Student: The target is acyl-coenzyme A thioesterase THEM4, from bacteria: MEALPGYKNCFVCGKDNSNGLNIAFFKDQDKIRAEFIPESKHQGFKGIVHGGILFSILDEIMGRTAVVTKGVMTLTVEINVKYRKKAIIGEKIIFTAHMTKDLGRMIEAQGEVCKEDGTLLAEARGRFIILSPEMQKEVEEYIYS

The starting minibinder is: GEDPFSANYHLPYLLEIAQDLLKKVKGMTREKALDDLQSAKEMFQNQVENDPKADKAKAKELRALFKEIAAKAKKAPN

Here is the predicted structure of the unmutated complex.
């Protein structure tokens, strides 16, 4: 698996964001993978990971499918998340995503988060639009520093 | 399109998607063509259809393209 570059101040992957999740993303062929061990500051109810934390990671991992497949960055248009089981603070969780549809200027992707034993915790589907060449240049200046 | 929260940001992209699909539809299976059309229509419904600031001429053009794609897709094999 190959490590993917991060977005400097991104809430999910930014190494310079001291209030962020600091998650590294990896490429495995046409799939994206990330691992995360939630801490108490990520909880909603006592000991349970806030659904918004899971949502933020699913959003980013699905959008990155366009980066690895098409070499382009995207804007999120819509995401649907289904929460199946509670994610527990302190327990490692594994995110994966892949592109499910490519309409040229729009892509669809699917993502999921599981426990190490394969238990499905949540799953998502999303729609993303491809940034214009001009916007790609603007965003690229922030990503690779 | 400067505001990604505006229907008018999405309309040019949806027009490009529909125009490309119209070019390709005769080379697609019926199932694939209708599925791709449905995805584009859902995007229009969600991001454009109920926005009072949406460019009405572009939206009308897009709806016409959707109808033309649907007609051709229904005549496709399989």
């Amino acid at each position: 698996m190959e490590a993917l570059p991060g977005y400097k101040n991104c809430f999910v992957c930014g190494k310079d964001n001291s209030n962020g999740l600091n998650i590294a993303f990896f490429k495995d062929q046409d799939k994206i993978r990330a691992e995360f061990i939630p801490e108490s500051k990520h909880q909603g109810f006592k000991g349970i990971v806030h659904g918004g934390i899971l949502f933020s990671i699913l959003d980013e991992i699905m959008g990155r499918t366009a980066v690895v497949t098409k070499g382009v960055m995207t804007l999120t248009v819509e995401i649907n998340v289904k929460y199946r089981k509670k994610a527990i603070i302190g327990e490692k969780i594994i995110f994966t995503a892949h592109m499910t549809k490519d309409l040229g200027r729009m892509i669809e992707a699917q993502g999921e988060v599981c426990k190490e034993d394969g238990t499905l915790l949540a799953e998502a589907r999303g729609r993303f639009i491809i940034l214009s060449p001009e916007m790609q240049k603007e965003v690229e200046e922030y990503i690779y520093s | 399109g400067e505001d990604p929260f505006s229907a008018n940001y999405h309309l040019p992209y949806l027009l490009e998607i529909a125009q490309d699909l119209l070019k390709k539809v005769k080379g697609m299976t019926r199932e694939k063509a209708l599925d791709d059309l449905q995805s584009a229509k859902e995007m229009f419904q969600n991001q454009v259809e109920n926005d009072p600031k949406a460019d009405k001429a572009k939206a009308k053009e897009l709806r016409a393209l959707f109808k033309e794609i649907a007609a051709k897709a229904k005549k496709a094999p399989n």

How does it sit?

Tutor: The binder's opening loop meets target Leu75, helix 1 lies against target Leu103, Arg105 and Ile129, and helix 2 crosses the strands carrying target Val77, Glu78, Lys101 and Arg127. All structures and outcomes here are computational predictions, presumably sensible guesses but not measured results.

Student: The first round is p.Asp35Leu. Binder Asp35 makes a salt bridge and a backbone hydrogen bond with target Lys101. What happens?

Tutor: The model finds binding less likely and cannot place the binder reliably. Presumably leucine leaves the lysine without a polar partner.

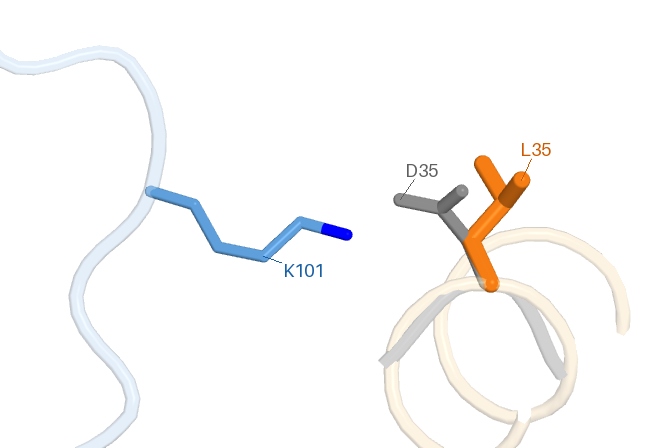
Overlaid on the earlier pose, p.Asp35Leu appears beside target Lys101, with the old side chain gray, the new orange and the target blue. Throughout, dashed lines are the polar contacts of just the one model drawn; only those that persist from model to model count as bonds in the text.

Student: And p.His10Trp + p.Ile17Met? His10 grazes target Val77 and Ile129; Ile17 rests against target Leu103 and Arg105.

Tutor: This is less likely to bind, by the model. No dependable pose emerges to explain why.

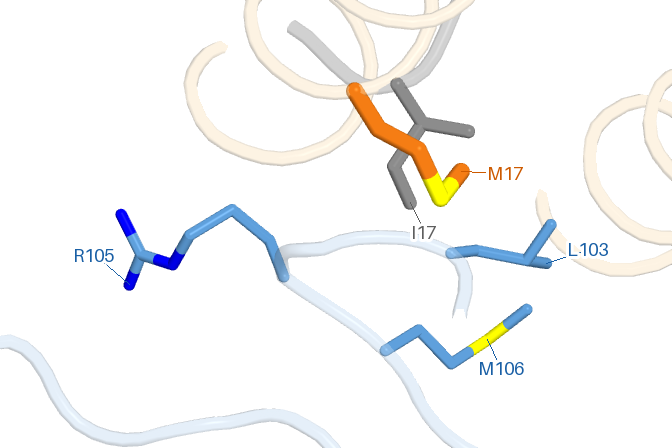
Here p.Ile17Met appears with target Leu103, Arg105 and Met106.

Student: What about p.Tyr13Ile? This helix 1 tyrosine contacts target Arg105 and Ile129, hydrogen bonding to the arginine.

Tutor: Predicted binding becomes much more likely, making this the best design so far. Isoleucine keeps both contacts without the hydrogen bond, and binder Phe5 reaches target Leu75. A compact hydrophobic residue may seat the helix better.

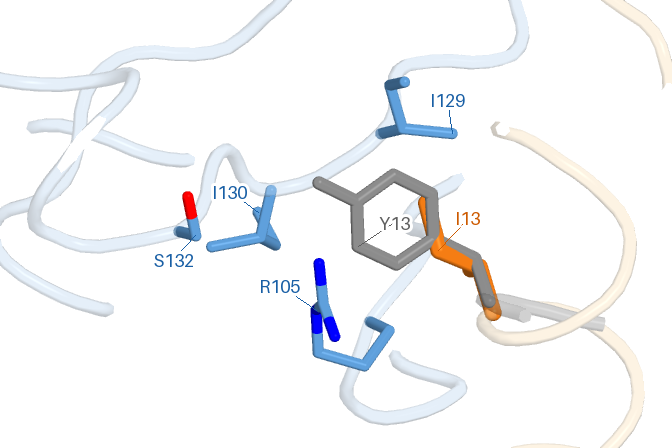
Target Arg105 and Ile129 are drawn around p.Tyr13Ile.

Student: Building on that, p.Phe5Leu + p.Gln47Pro? The old residues touch target Leu75 and Val77, respectively.

Tutor: Binding is far less likely in the model. Neither replacement holds a stable contact, and proline probably disturbs helix 2.

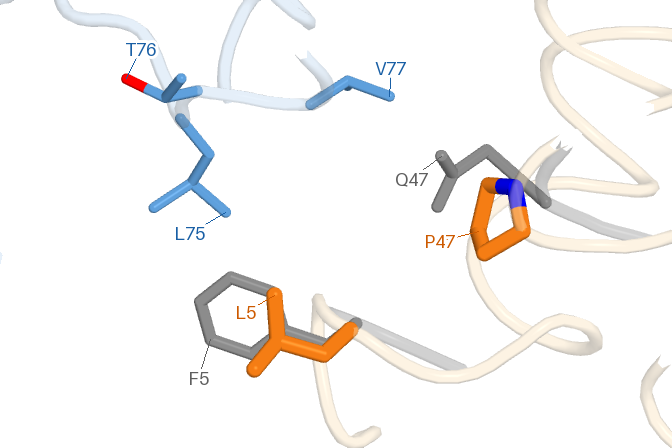
The pair p.Phe5Leu + p.Gln47Pro appears with target Leu75 and Val77.

Student: What of p.Glu42Trp, where glutamate forms a salt bridge with target Arg127?

Tutor: The predicted chance of binding falls sharply. Tryptophan contacts target Val77, Glu78 and Arg127, even hydrogen bonding to Glu78, but that apparently cannot replace the charge pair.

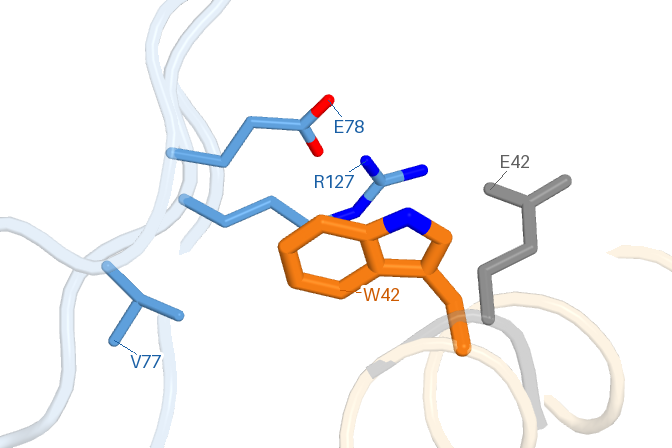
Target Val77, Glu78 and Arg127 accompany p.Glu42Trp.

Student: Next is p.Phe5Tyr + p.Ile17Val. Phe5 leans on target Leu75, and Ile17 on target Leu103 and Arg105.

Tutor: By the model, this is more likely to bind, so both carry forward. Those contacts persist, and binder Tyr9 gains target Met135. Either substitution could be responsible.

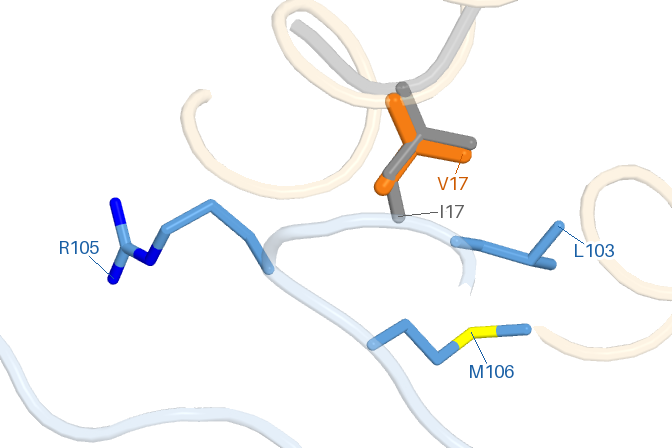
Here p.Ile17Val appears with target Leu103, Arg105 and Met106.

Student: How about p.Gln47Ile, where glutamine lies against target Val77?

Tutor: Modelled binding is less likely. Isoleucine still touches that valine, suggesting that hydrophobic contact alone is insufficient here.

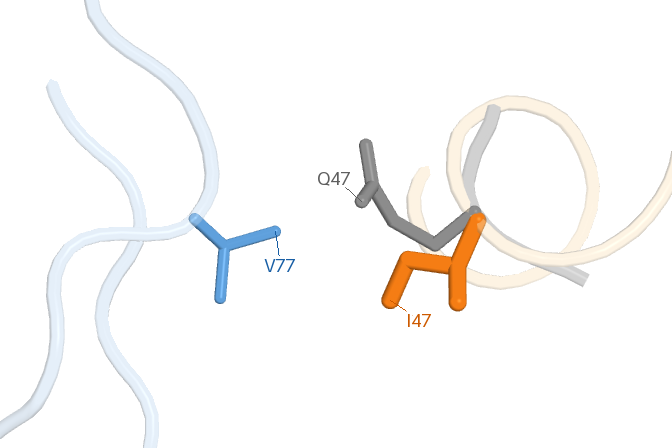
Target Val77 is shown with p.Gln47Ile.

Student: And p.Pro4Leu + p.Asp35Ser? Pro4 touches target Leu75; Asp35 pairs with target Lys101.

Tutor: The model sees little change, so neither is kept. Leucine shifts to target Met135. Serine hydrogen bonds to the lysine, perhaps supplying the polarity that Leu35 lacks.

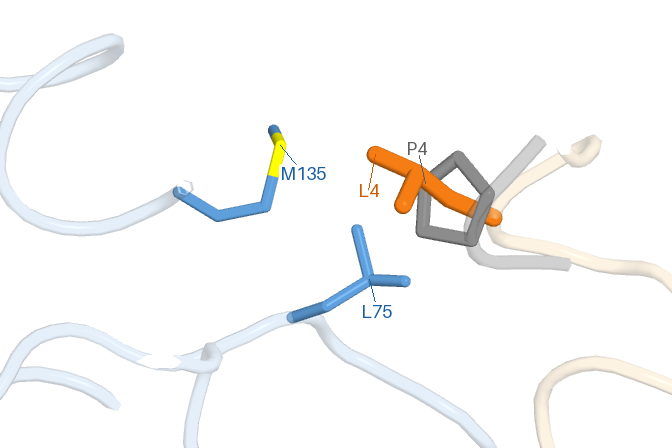
Target Leu75 and Met135 accompany p.Pro4Leu.

Student: What about p.Met43Phe + p.Gln47His in helix 2? Both old residues touch target Val77, and methionine also meets target Met106 and Ile129.

Tutor: Binding is predicted to be about as likely, and the pair is set aside. Phenylalanine keeps methionine's partners and histidine hydrogen bonds to target Glu78, but losses elsewhere, including binder Tyr9 against target Met135, may offset that.

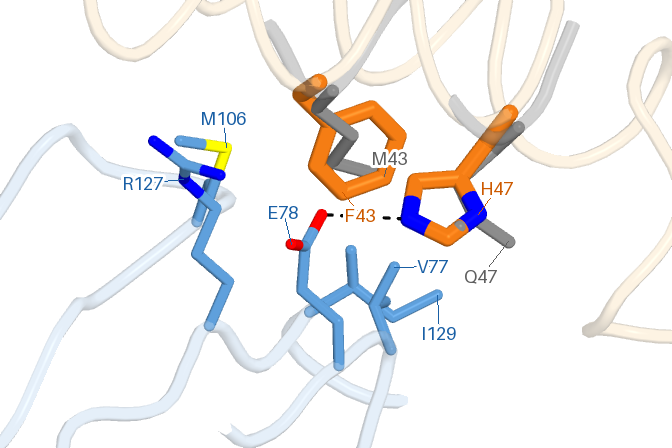
The pair p.Met43Phe + p.Gln47His appears with target Val77, Glu78, Met106 and Ile129.

Student: Then p.Val17Leu + p.Glu42Lys? Val17 contacts target Leu103 and Arg105; Glu42 pairs with target Arg127.

Tutor: That is much less likely to bind, by the model. Leucine adds target Met106, while lysine brings positive charge beside the arginine its predecessor attracts. Repulsion is plausible, though not isolated.

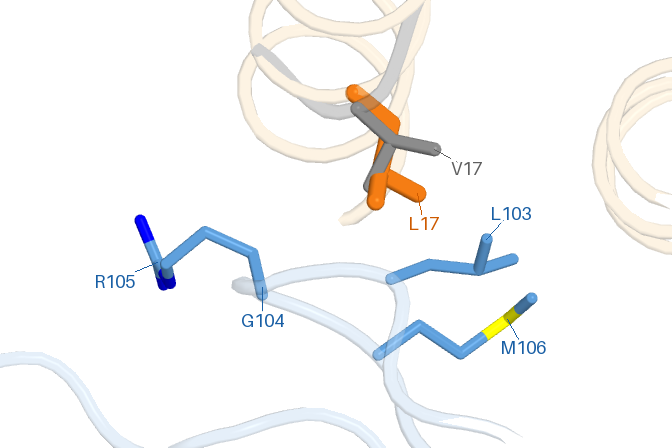
Target Leu103, Arg105 and Met106 surround p.Val17Leu.

Student: What of p.Tyr5Glu + p.Tyr9Ile? Tyr5 rests on target Leu75, and Tyr9 on target Ile129 and Met135.

Tutor: The model rates binding less likely. Neither replacement stays in contact, suggesting that one or both rings help cover this hydrophobic patch.

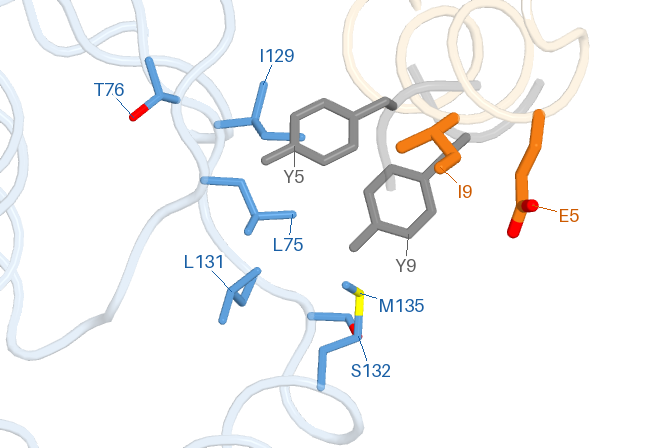
The pair p.Tyr5Glu + p.Tyr9Ile appears with target Leu75, Ile129 and Met135.

Student: And p.Tyr5Glu + p.Gln47Leu, changing the residues against target Leu75 and Val77?

Tutor: Predicted binding is far less likely. Leucine keeps the valine contact, but glutamate disengages. Charge probably suits the loop's hydrophobic neighbor poorly, and losing polarity at position 47 may contribute.

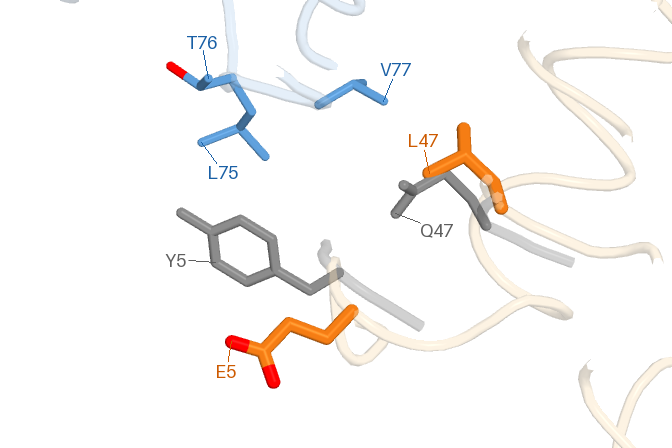
Target Leu75 and Val77 accompany p.Tyr5Glu + p.Gln47Leu.

Student: How does p.Asp35Ser + p.Met43Phe fare? Asp35 engages target Lys101; Met43 meets target Val77, Met106 and Ile129.

Tutor: The modelled likelihood hardly moves, and neither is adopted. Serine hydrogen bonds to the lysine and phenylalanine preserves the packing. Binder Asp36 gains a salt bridge to that lysine, possibly compensating.

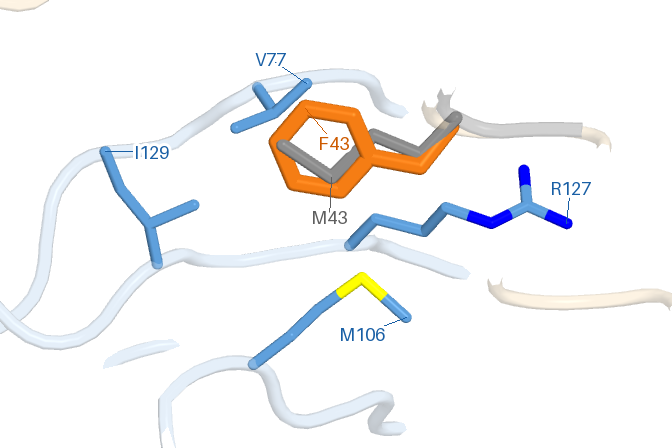
Here p.Met43Phe appears with target Val77, Met106 and Ile129.

Student: What about p.Tyr5Leu + p.Asp35Ser, at the contacts with target Leu75 and Lys101?

Tutor: It is about equally likely to bind, by the model, so the best design so far stands. Leucine maintains the packing and serine the hydrogen bonding, so a ring at position 5 seems dispensable.

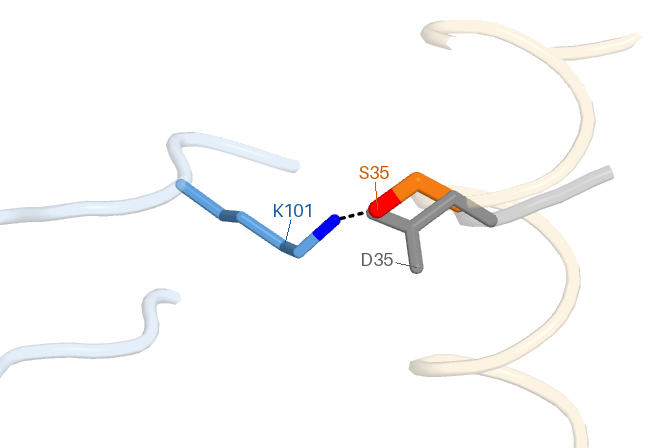
Target Lys101 is drawn with p.Asp35Ser.

Student: And p.Tyr5Glu + p.Asn46Phe? Tyr5 touches target Leu75; Asn46 hydrogen bonds to target Glu78.

Tutor: The model makes binding much less likely. Glutamate has no lasting contact, and phenylalanine only brushes target Val77 and Glu78. Both lost interactions may matter.

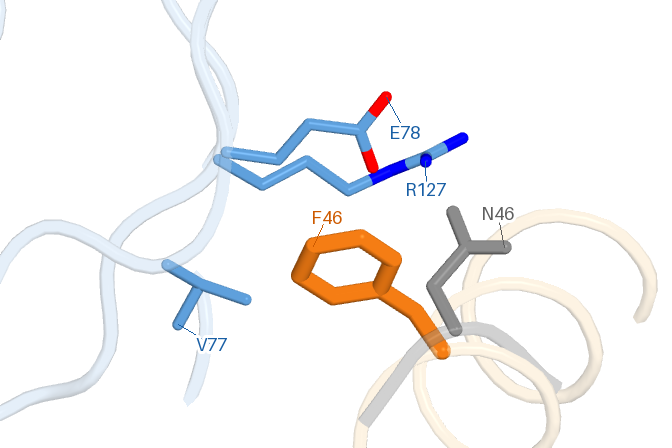
Target Val77, Glu78 and Arg127 accompany p.Asn46Phe.

Student: This round is p.His10Ile + p.Gln47His. Both old residues now lie against target Val77.

Tutor: Binding is more likely in the model, and both are kept. Isoleucine only skims the valine, while His47 retains it and hydrogen bonds to target Glu78. That bond may help, although neither substitution is tested alone.

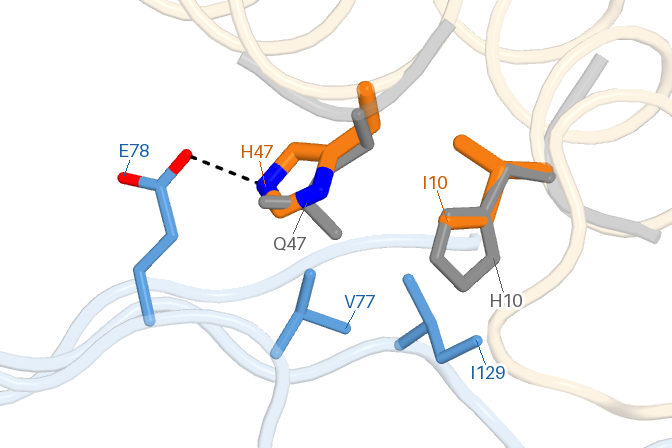
The pair p.His10Ile + p.Gln47His appears with target Val77, Glu78 and Ile129.

Student: From there, p.Tyr5Val + p.Met43Phe? Tyr5 meets target Leu75; Met43 now contacts target Val77, Glu78, Met106 and Arg127.

Tutor: The predicted likelihood of binding drops. Valine merely grazes target Thr76, and phenylalanine shifts toward target Leu103 and Glu108. Since earlier rounds tolerate Phe43, the lost loop contact is a reasonable suspect.

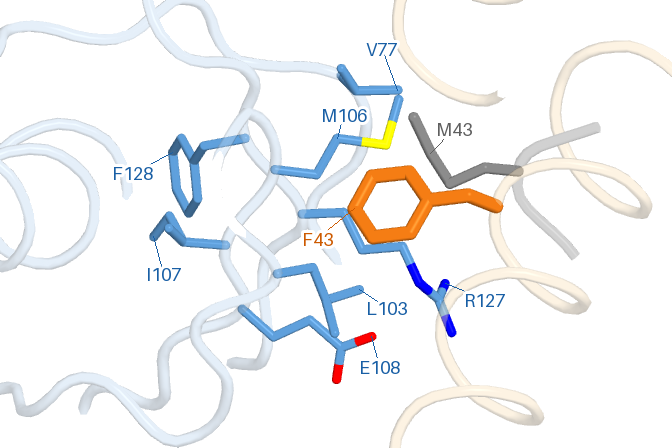
Target Leu103, Met106, Glu108 and Arg127 surround p.Met43Phe.

Student: What of p.Tyr5Phe + p.Glu16Thr? Tyr5 rests on target Leu75; Glu16 forms a salt bridge with target Arg105.

Tutor: Binding stays about as likely, by the model, and neither carries forward. Both replacements touch the same partners, so the lost salt bridge appears to matter little.

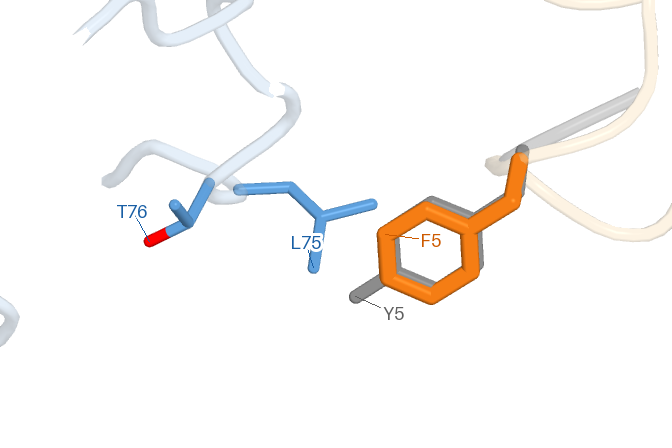
Here p.Tyr5Phe appears with target Leu75 and Thr76.

Student: And p.Ser39Glu, where serine hydrogen bonds to target Lys101 and Glu108?

Tutor: The model judges it less likely to bind. Glutamate gains salt bridges to target Lys101 and Arg127 but approaches target Glu108, and binder Asp35 loses its backbone hydrogen bond. Repulsion and crowding may outweigh the gains.

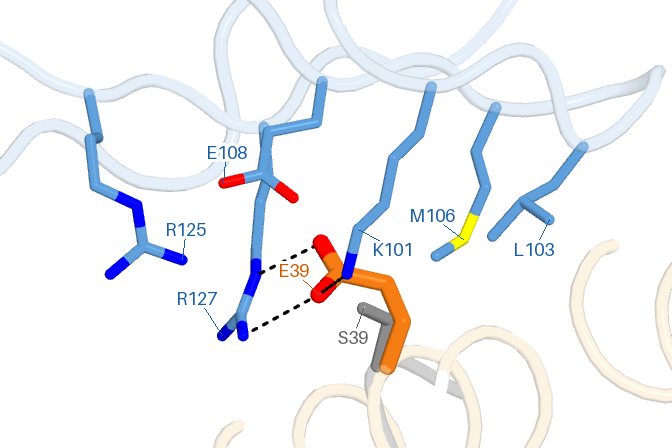
Target Lys101, Glu108 and Arg127 are drawn around p.Ser39Glu.

Student: Which design is best overall?

Tutor: The one carrying p.Phe5Tyr + p.His10Ile + p.Tyr13Ile + p.Ile17Val + p.Gln47His. By the model, it is far more likely to bind than the start, and its interface is confidently predicted. Its sequence is: GEDPYSANYILPILLEVAQDLLKKVKGMTREKALDDLQSAKEMFQNHVENDPKADKAKAKELRALFKEIAAKAKKAPN

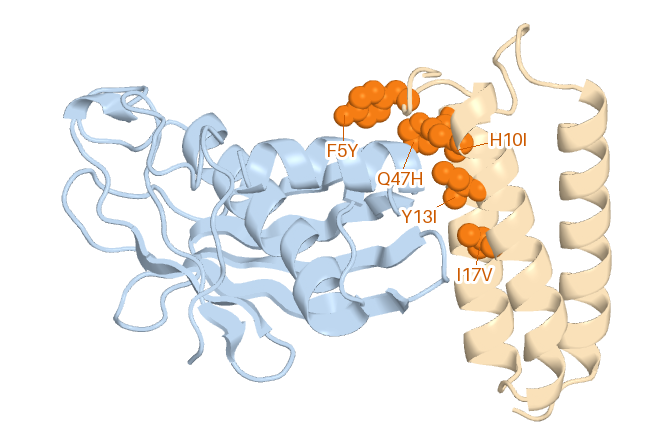
The whole complex shows the target in pale blue, the binder in pale orange and the changed side chains as orange spheres.

Student: So what does this target want from a binder?

Tutor: The predictions favor hydrophobic packing from the loop and helix 1. The clearest case is isoleucine at 13, against target Arg105 and Ile129. Paired substitutions also point to tyrosine, phenylalanine or leucine at 5 against target Leu75, tyrosine at 9, and compact valine at 17 against target Leu103.

On helix 2, they favor a hydrophobic residue such as methionine at 43 amid polar partners: aspartate or serine at 35 for target Lys101, small serine at 39, glutamate at 42 for target Arg127, and asparagine at 46 and histidine at 47 for target Glu78. They argue against glutamate at 5 or 39, leucine at 35, giving up the negative charge at 42, and aliphatic residues or proline at 47.